# A nanobody against a pentapeptide repeat protein, swap by swap

Let's begin with a lysine. It sat in a loop of our target, a pentapeptide repeat-containing protein from Pseudoalteromonas luteoviolacea, where both CDR2 and CDR3 of the starting nanobody touched it. Every structure and change in binding here came from computation, and none was observed in an experiment.

The target: MSIHEQSEWWSMTFEGEDHSSDEFISKSFESCTFIGCNFSEASFRSCKFVDCEFIKCNLSLTKIHYSEFSDVIFRDSKVIGIDWTKAAWPRLMLSAPIKFYDCMLNDSSFYGLQLQGFALERCIVRGVDFRDGDFARASFRDSELSGSMFSSTNLSAVDFSNATGFDIDIFSNTINKAKFDRFEATRLLNCLEVELV

The starting nanobody: QVQLVESGGGLVQAGGSLRLSCAASESIFSIYDMGWFRQAPGPEREFVATIKRSDGTTYYRNSVKGRFTISRDNAKNTVYLQMNNMKPEDTAVYYCAADPLLVLSTDDDDQYWGQGTQVTVSS

Co-folded model of the target and the binder:
Amino acid sequence: MSIHEQSEWWSMTFEGEDHSSDEFISKSFESCTFIGCNFSEASFRSCKFVDCEFIKCNLSLTKIHYSEFSDVIFRDSKVIGIDWTKAAWPRLMLSAPIKFYDCMLNDSSFYGLQLQGFALERCIVRGVDFRDGDFARASFRDSELSGSMFSSTNLSAVDFSNATGFDIDIFSNTINKAKFDRFEATRLLNCLEVELV
Amino acid sequence: QVQLVESGGGLVQAGGSLRLSCAASESIFSIYDMGWFRQAPGPEREFVATIKRSDGTTYYRNSVKGRFTISRDNAKNTVYLQMNNMKPEDTAVYYCAADPLLVLSTDDDDQYWGQGTQVTVSS
Repeated sequence: MSIHEQSEWWSMTFEGEDHSSDEFISKSFESCTFIGCNFSEASFRSCKFVDCEFIKCNLSLTKIHYSEFSDVIFRDSKVIGIDWTKAAWPRLMLSAPIKFYDCMLNDSSFYGLQLQGFALERCIVRGVDFRDGDFARASFRDSELSGSMFSSTNLSAVDFSNATGFDIDIFSNTINKAKFDRFEATRLLNCLEVELV
Repeated sequence: QVQLVESGGGLVQAGGSLRLSCAASESIFSIYDMGWFRQAPGPEREFVATIKRSDGTTYYRNSVKGRFTISRDNAKNTVYLQMNNMKPEDTAVYYCAADPLLVLSTDDDDQYWGQGTQVTVSS
């Protein structure tokens, strides 16, 4: 059953569909699961995703302008080059609207977003823009963060356990109560121009 | 350079079984997720089953759940697809694939693929 056939979907599973470069406008998905779908370079304009899960999906370079996300989970998916700042985010969020597990998010942007408590666990997170954001109490456990940008970012109580590759300037970011692996925590000294022996 | 070698395809009657094998080089097998895709005449290539290198987690296309089983044999650097209770709609060329995060893609430039093996299910 093709996603294009209806504008509103409830409790559906979409499996193995190839929608690369397709355009979806004003579609609503509630309690839907996307398994093994290809949405690379697709566009979701003004769509709603509520209580949805993406598993083994390719979402690379997907456009999401004006789309809404609530309780959406991404697992084992390529989520490369997504500009999350283009989504429609409410002024007040009571819970994390998106979570990522075992995903690849390289070159995506969360610039200026307030996503307290969201999750990026066991993810490859290279070159991602987190500047000016508020991610207090988020989980970045077991994630690789090479080249990801943090400046004027609230990382209070963030869990960086077993996270690697981060370069977080302690003078320009808030990291109180954040958790770090003891050996990787030496990366927090990078901004001090010290010699580690 | 030959990175992935499939075997085990052929003709089977409906309700029968086949086992596909994909032998991989150690360099691929040790670091990449592996899986099976298939392509019937007309439709695009579709996901069948994958298995994660890190923890052995498996994912299956819904139409094959309960009938197909993917597994890894680390001693032989080989991934198997056991196909039981086969149906005519399972007729396709089956491809083994490997990637650090294996997903369906229309561009295969960062993934390793086998040559494919024909599976035909007669009614």

Numbering runs sequentially along each chain, without any antibody scheme. That lysine was target K56, and nearby lay a second, K78, and two aspartates, D76 and D102. From CDR2, binder K52 paired with both aspartates, while Y59 lay against target I55, K56 and D76. From CDR3, binder D99 paired with target K78, and residues 101 to 104 ran across the target's loops.

## 1. L104Y

L104Y, in CDR3, was predicted to strengthen binding. The leucine had rested on target N38, with a backbone hydrogen bond to N58. The tyrosine lay against target I35, G36 and K56 instead, and binder S105 took over the contacts with N38 and N58. A broad ring plausibly suited the surface that a glycine leaves open. This mutant became the running best.

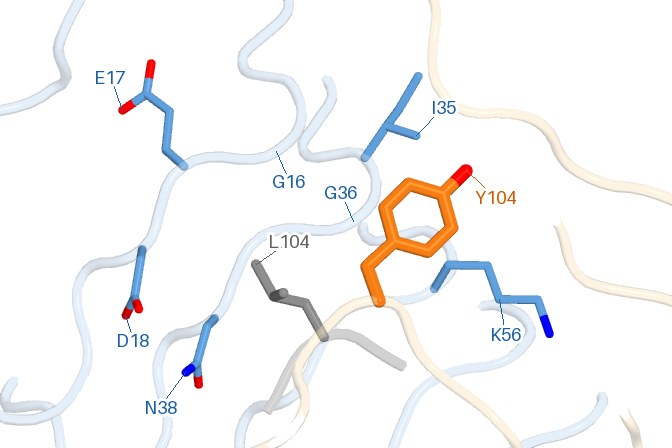
L104Y near target I35, G36, N38 and K56, with the old side chain gray, the new one orange and target residues blue. Throughout, dashed lines are the polar contacts of just the one model drawn; a bond that most other predictions lack is treated as absent in the text.

## 2. T50E + K52R + D107T

With T50E + K52R + D107T, the modelled interface deteriorated sharply, and no reliable pose emerged. In CDR2, T50 had grazed target K56 and K52 had bridged target D76 and D102. In CDR3, D107 had hydrogen-bonded to target N38. With all three changed together, we could not single out a culprit.

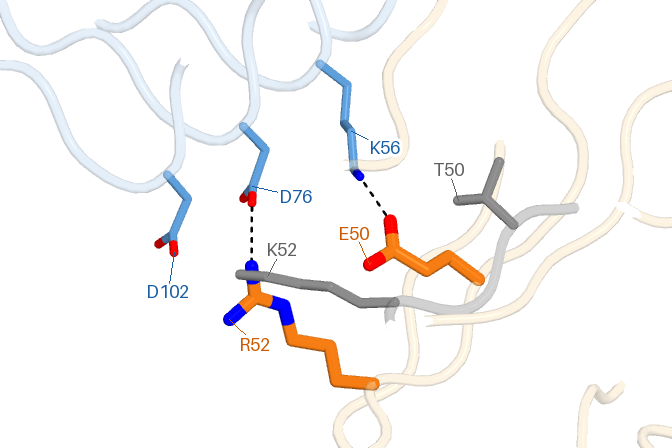
K52R and T50E with target K56, D76 and D102.

## 3. V103T

The CDR3 swap V103T was predicted to stabilize the complex. Threonine sat against target K56, C57 and K78, just as valine had. Binder K52 gained contact with target D76, and Y104 traded target I35 for G16. A hydroxyl on a side chain of similar shape may have suited these polar surroundings, though no new hydrogen bond showed it. The swap joined L104Y in the running best.

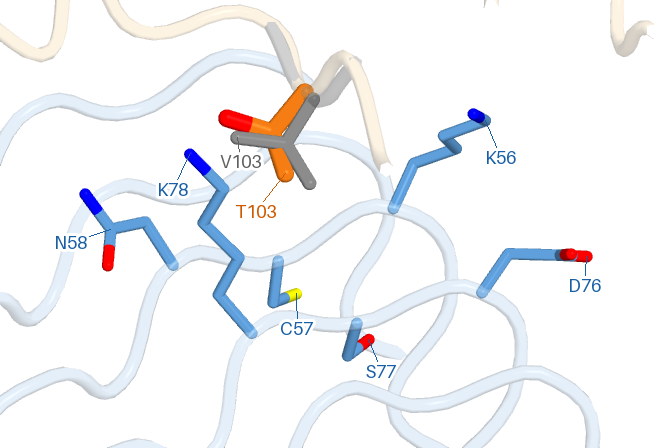
V103T among target K56, C57, N58 and K78.

## 4. D99Q

D99Q was predicted to weaken binding severely. The CDR3 aspartate had formed a salt bridge with target K78, whereas glutamine offered that lysine only a neutral hydrogen bond. Binder Y104 also slipped off target G16. Notice that the partner stayed the same, which suggests that the charge itself mattered.

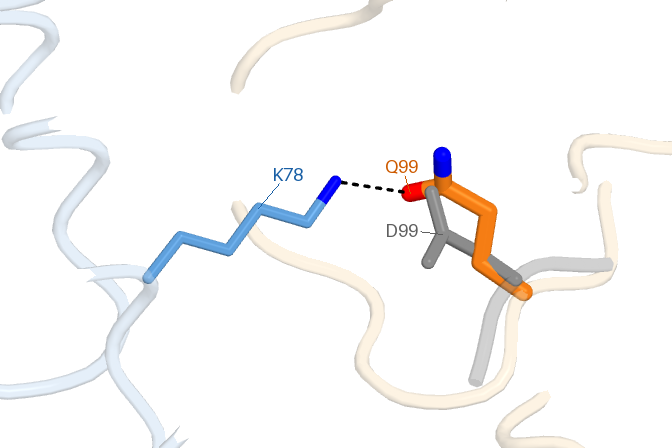
D99Q beside target K78.

## 5. Y104G

Y104G made the modelled interface much worse. The ring had covered target G16, G36 and K56, and glycine left just a backbone-to-backbone hydrogen bond with K56. A few contacts appeared elsewhere, but salt bridges from binder K65 to target E15 and from binder D107 to target K78 disappeared. Removing the ring probably both uncovered the patch and loosened CDR3.

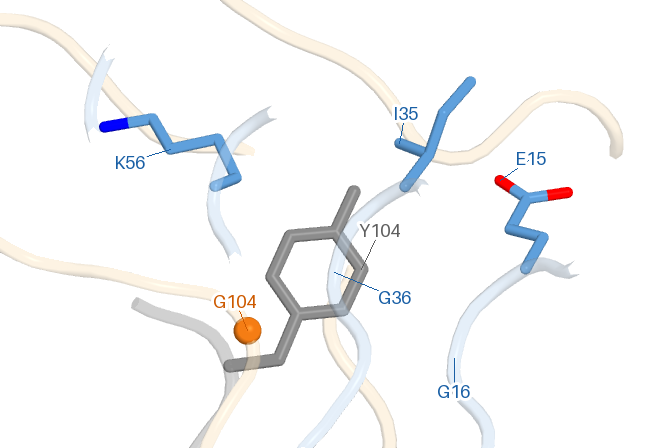
Y104G near target G16, G36 and K56.

## 6. Y59R

Y59R was predicted to destabilize the complex greatly, leaving no trustworthy pose. This CDR2 tyrosine had leaned on target I55 and K56 while hydrogen-bonding to D76. Arginine might have attracted that aspartate, but it gave up the ring and presumably brought positive charge too near target K56.

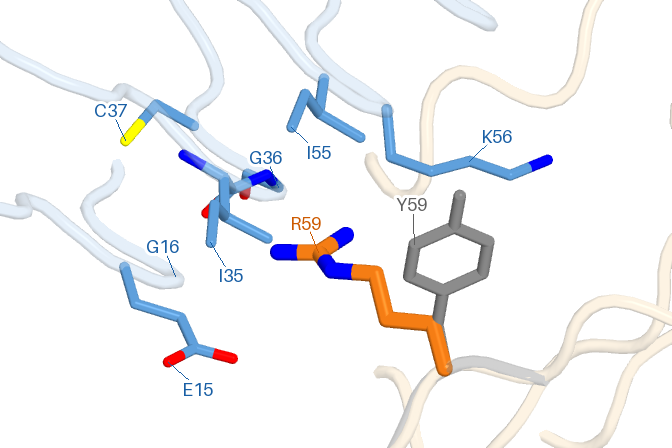
Y59R, overlaid on the earlier design's pose, with target I55, K56 and G36.

## 7. S105V

For S105V, the prediction was weaker binding. The CDR3 serine had touched target N38. Valine touched both N38 and N58, but binder T103 lost contact with target C57. A branched, nonpolar group may have been an awkward fit beside two asparagines, nudging the loop aside.

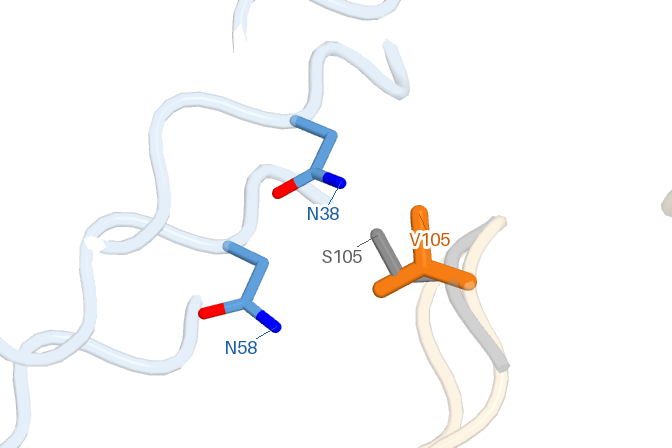
S105V with target N38 and N58.

## 8. L101D

The modelled interface deteriorated badly with L101D, and the nanobody found no dependable placement. This CDR3 leucine had nestled among target D76, S77, K78, C103 and M104. Aspartate is shorter and costly to strip of water, and it would probably have been repelled by target D76.

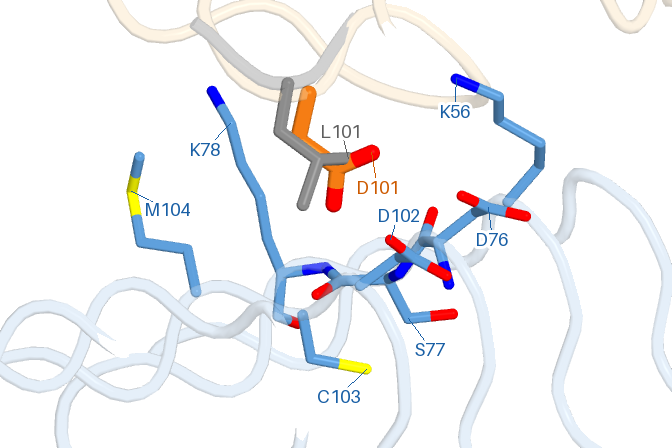
L101D, overlaid on the earlier design's pose, among target D76, S77, K78, C103 and M104.

## 9. L102K

L102K, one step along CDR3, brought a large predicted loss of binding and no credible pose. The leucine's contact had been a backbone hydrogen bond to target K56, which lysine could also make in principle. So the contacts alone did not explain this. Added positive charge near the target's lysines, or a change in loop shape, could have been responsible.

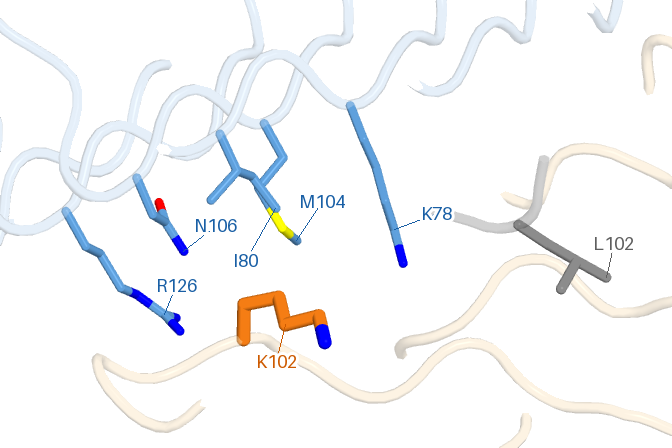
L102K, overlaid on the earlier design's pose, with target K78, I80, M104 and R126.

## 10. Y104K

Y104K was predicted to destabilize the complex severely, and its placement could not be trusted. Where tyrosine had laid a flat face on target G16, G36 and K56, lysine offered a flexible chain with the same charge as K56. Taken with leucine and glycine, this suggested that binder position 104 preferred a broad, uncharged side chain.

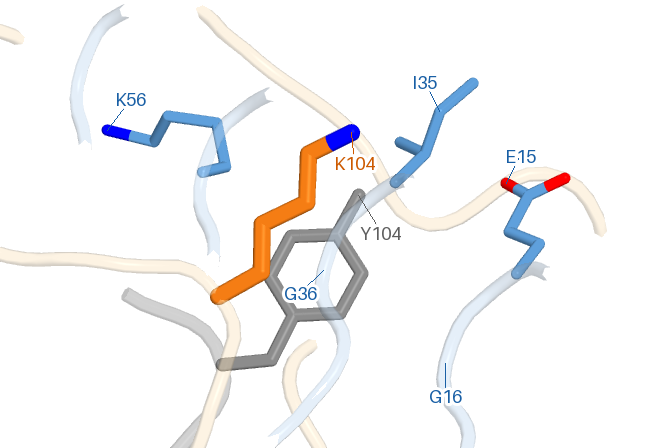
Y104K near target G16, G36 and K56.

## 11. D33G

D33G, in CDR1, greatly weakened predicted binding. The aspartate had made a salt bridge with target K56, and without it no convincing pose remained. Glycine probably left that lysine short of a countercharge inside the interface, and may also have made the binder's backbone more flexible.

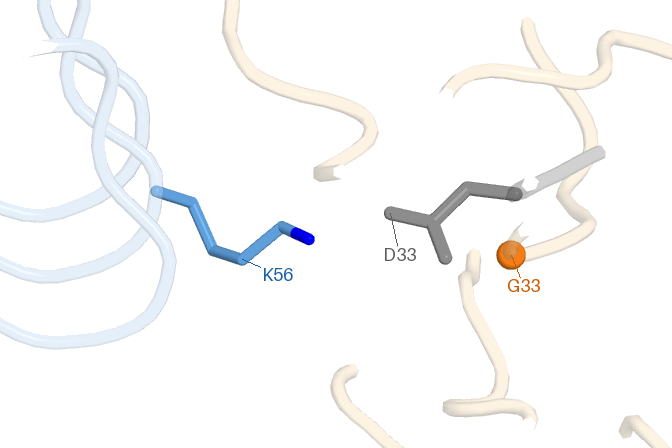
D33G beside target K56.

## 12. I28S + P100E + D107T

With I28S + P100E + D107T, the modelled interface improved. Position 28, in CDR1, had no lasting target contact before or after. In CDR3, proline had only brushed target M104 and I124, while E100 lay against I124 and formed a salt bridge with R126.

Binder T107 gave up the aspartate's bridge to target K78 and merely skimmed S40 and N58, but binder D108 picked up that lysine. Binder S105 also gained contact with target N58, and Y104 left target G16. The R126 bridge was an appealing explanation, though no mutant isolated it. All three swaps entered the running best.

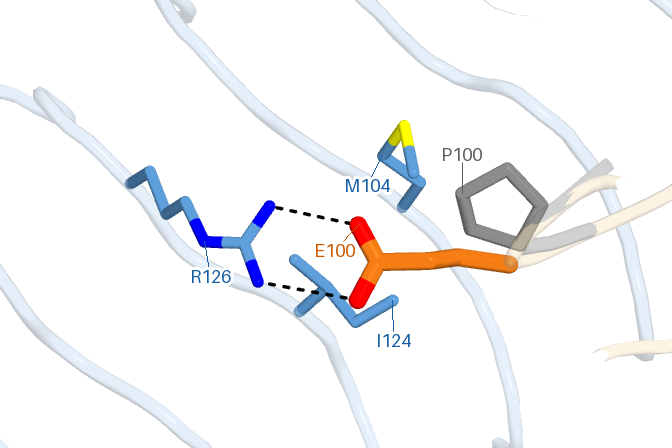
P100E with target M104, I124 and R126.

## 13. T103V

Restoring the original valine with T103V was predicted to weaken binding sharply. It kept threonine's contacts with target K56, C57 and K78, and added S77. Elsewhere, though, binder Y59 lost target I55, L101 lost target K78, and K65 lost its bridge to target E15. Threonine had now been favored in two backgrounds, perhaps because it helped seat the surrounding residues.

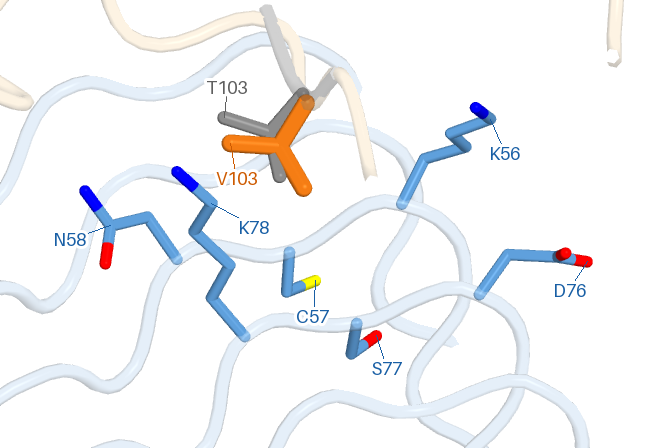
T103V among target K56, C57, S77 and K78.

## 14. D108E

D108E left predicted binding essentially unchanged, and the running best stayed as it was. The CDR3 aspartate had bridged to target K78, while the longer glutamate found no steady partner. Binder L101 also lost contact with that lysine, and S105 with target N58. This bridge seemed more dispensable than the one from binder D99.

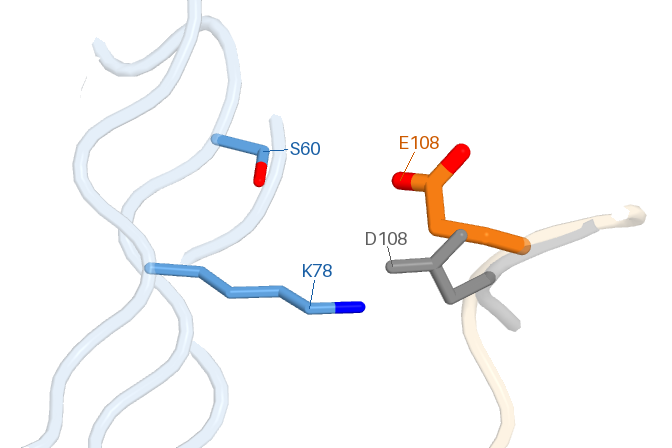
D108E with target S60 and K78.

## 15. L101F + Y104G + T106A

The CDR3 combination L101F + Y104G + T106A was predicted to destabilize the complex. Phenylalanine touched the same target residues as leucine, glycine again replaced ring contacts with a backbone hydrogen bond to target K56, and position 106 still had no steady contact.

The pose shifted, bringing binder T107 onto target D18. Binder D33 lost its bridge to target K56, and K52 no longer packed against target D76 and D102. Y104G was a natural suspect, but the effect of L101F alone remained unknown.

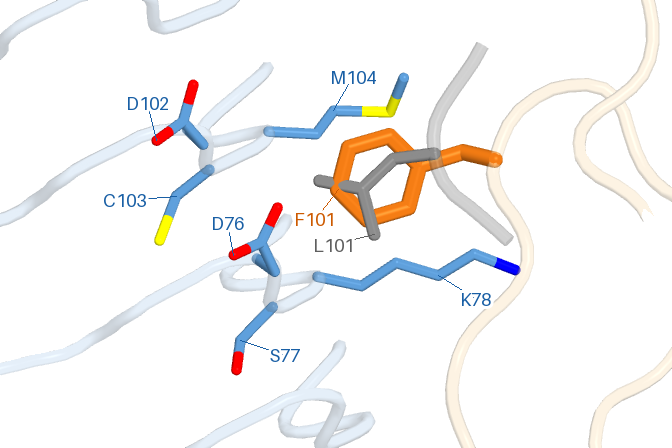
L101F among target D76, S77, K78, C103 and M104.

## 16. R53S

R53S caused a steep deterioration of the modelled interface. The CDR2 arginine had only just reached target R122, and serine made no regular contact. Framework K65 also lost its bridge to target E15. These changes hardly accounted for so large an effect, although the arginine may have supported the binder's own loops.

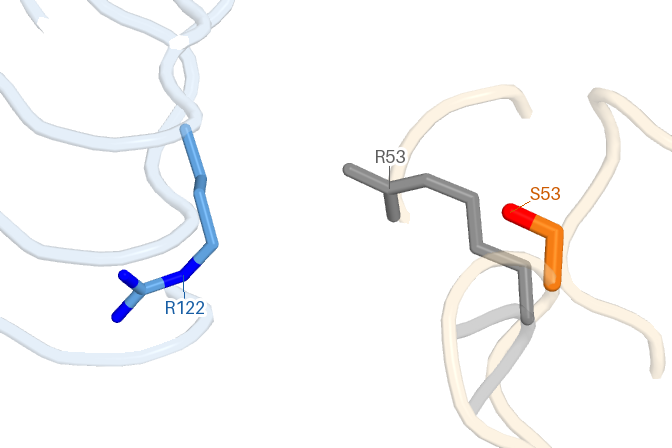
R53S near target R122.

## 17. T50E

On its own, T50E was predicted to weaken binding greatly. Threonine had scarcely touched target K56, and glutamate made a salt bridge with it. But the pose moved: binder D33 lost its own bridge to that lysine, and binder K52 lost its packing on target D76 and D102 and came close to the like-charged K56. Binder T107 found target D18 and N38. The new acid apparently competed for a lysine that already had a partner.

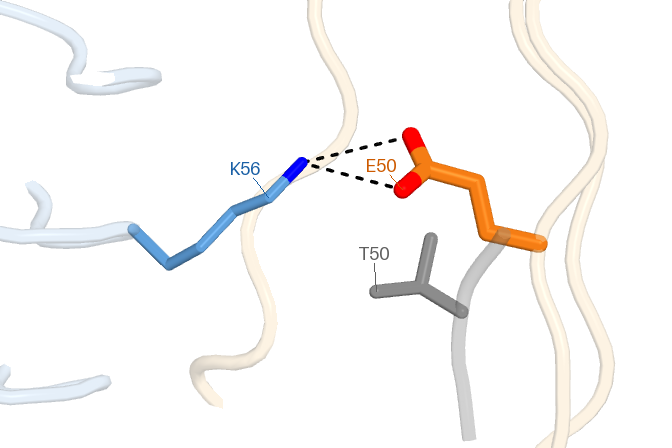
T50E beside target K56.

## What this target wants

The best design overall was mutant 12, carrying I28S + P100E + V103T + L104Y + D107T. Its interface was confidently modelled, and it was predicted to bind far more strongly than the start.

Its sequence: QVQLVESGGGLVQAGGSLRLSCAASESSFSIYDMGWFRQAPGPEREFVATIKRSDGTTYYRNSVKGRFTISRDNAKNTVYLQMNNMKPEDTAVYYCAADELLTYSTTDDDQYWGQGTQVTVSS

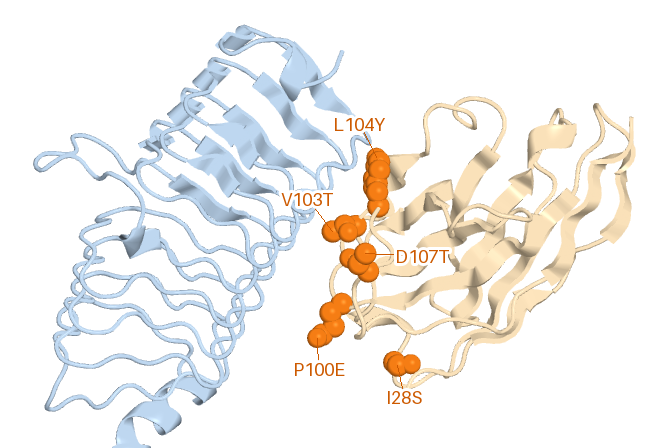
The final complex, with the target pale blue, the binder pale orange and side chains that differ from the start as orange spheres.

The predictions favored well-placed charge partners: binder D33 for target K56, and binder D99 for target K78. Binder K52 paired with target D76 and D102, and binder E100 with target R126, though neither position was tested alone. The bridge from binder D108 looked optional.

Among those charges, they favored shaped, uncharged side chains: tyrosine at binder position 59 over target I55 and K56, leucine at 101 against target D76 to K78, C103 and M104, and tyrosine at 104 over target G36 and K56. Small hydroxyl-bearing residues suited binder positions 103 and 105 better than valine. Binder L102 and R53 were worth keeping, for reasons their contacts left unclear.

The predictions argued against positive charge at binder positions 59, 102 and 104, aspartate at 101, glycine at 33 or 104, and a competing acid at 50. They favored building around target K56 while leaving its existing partners in place.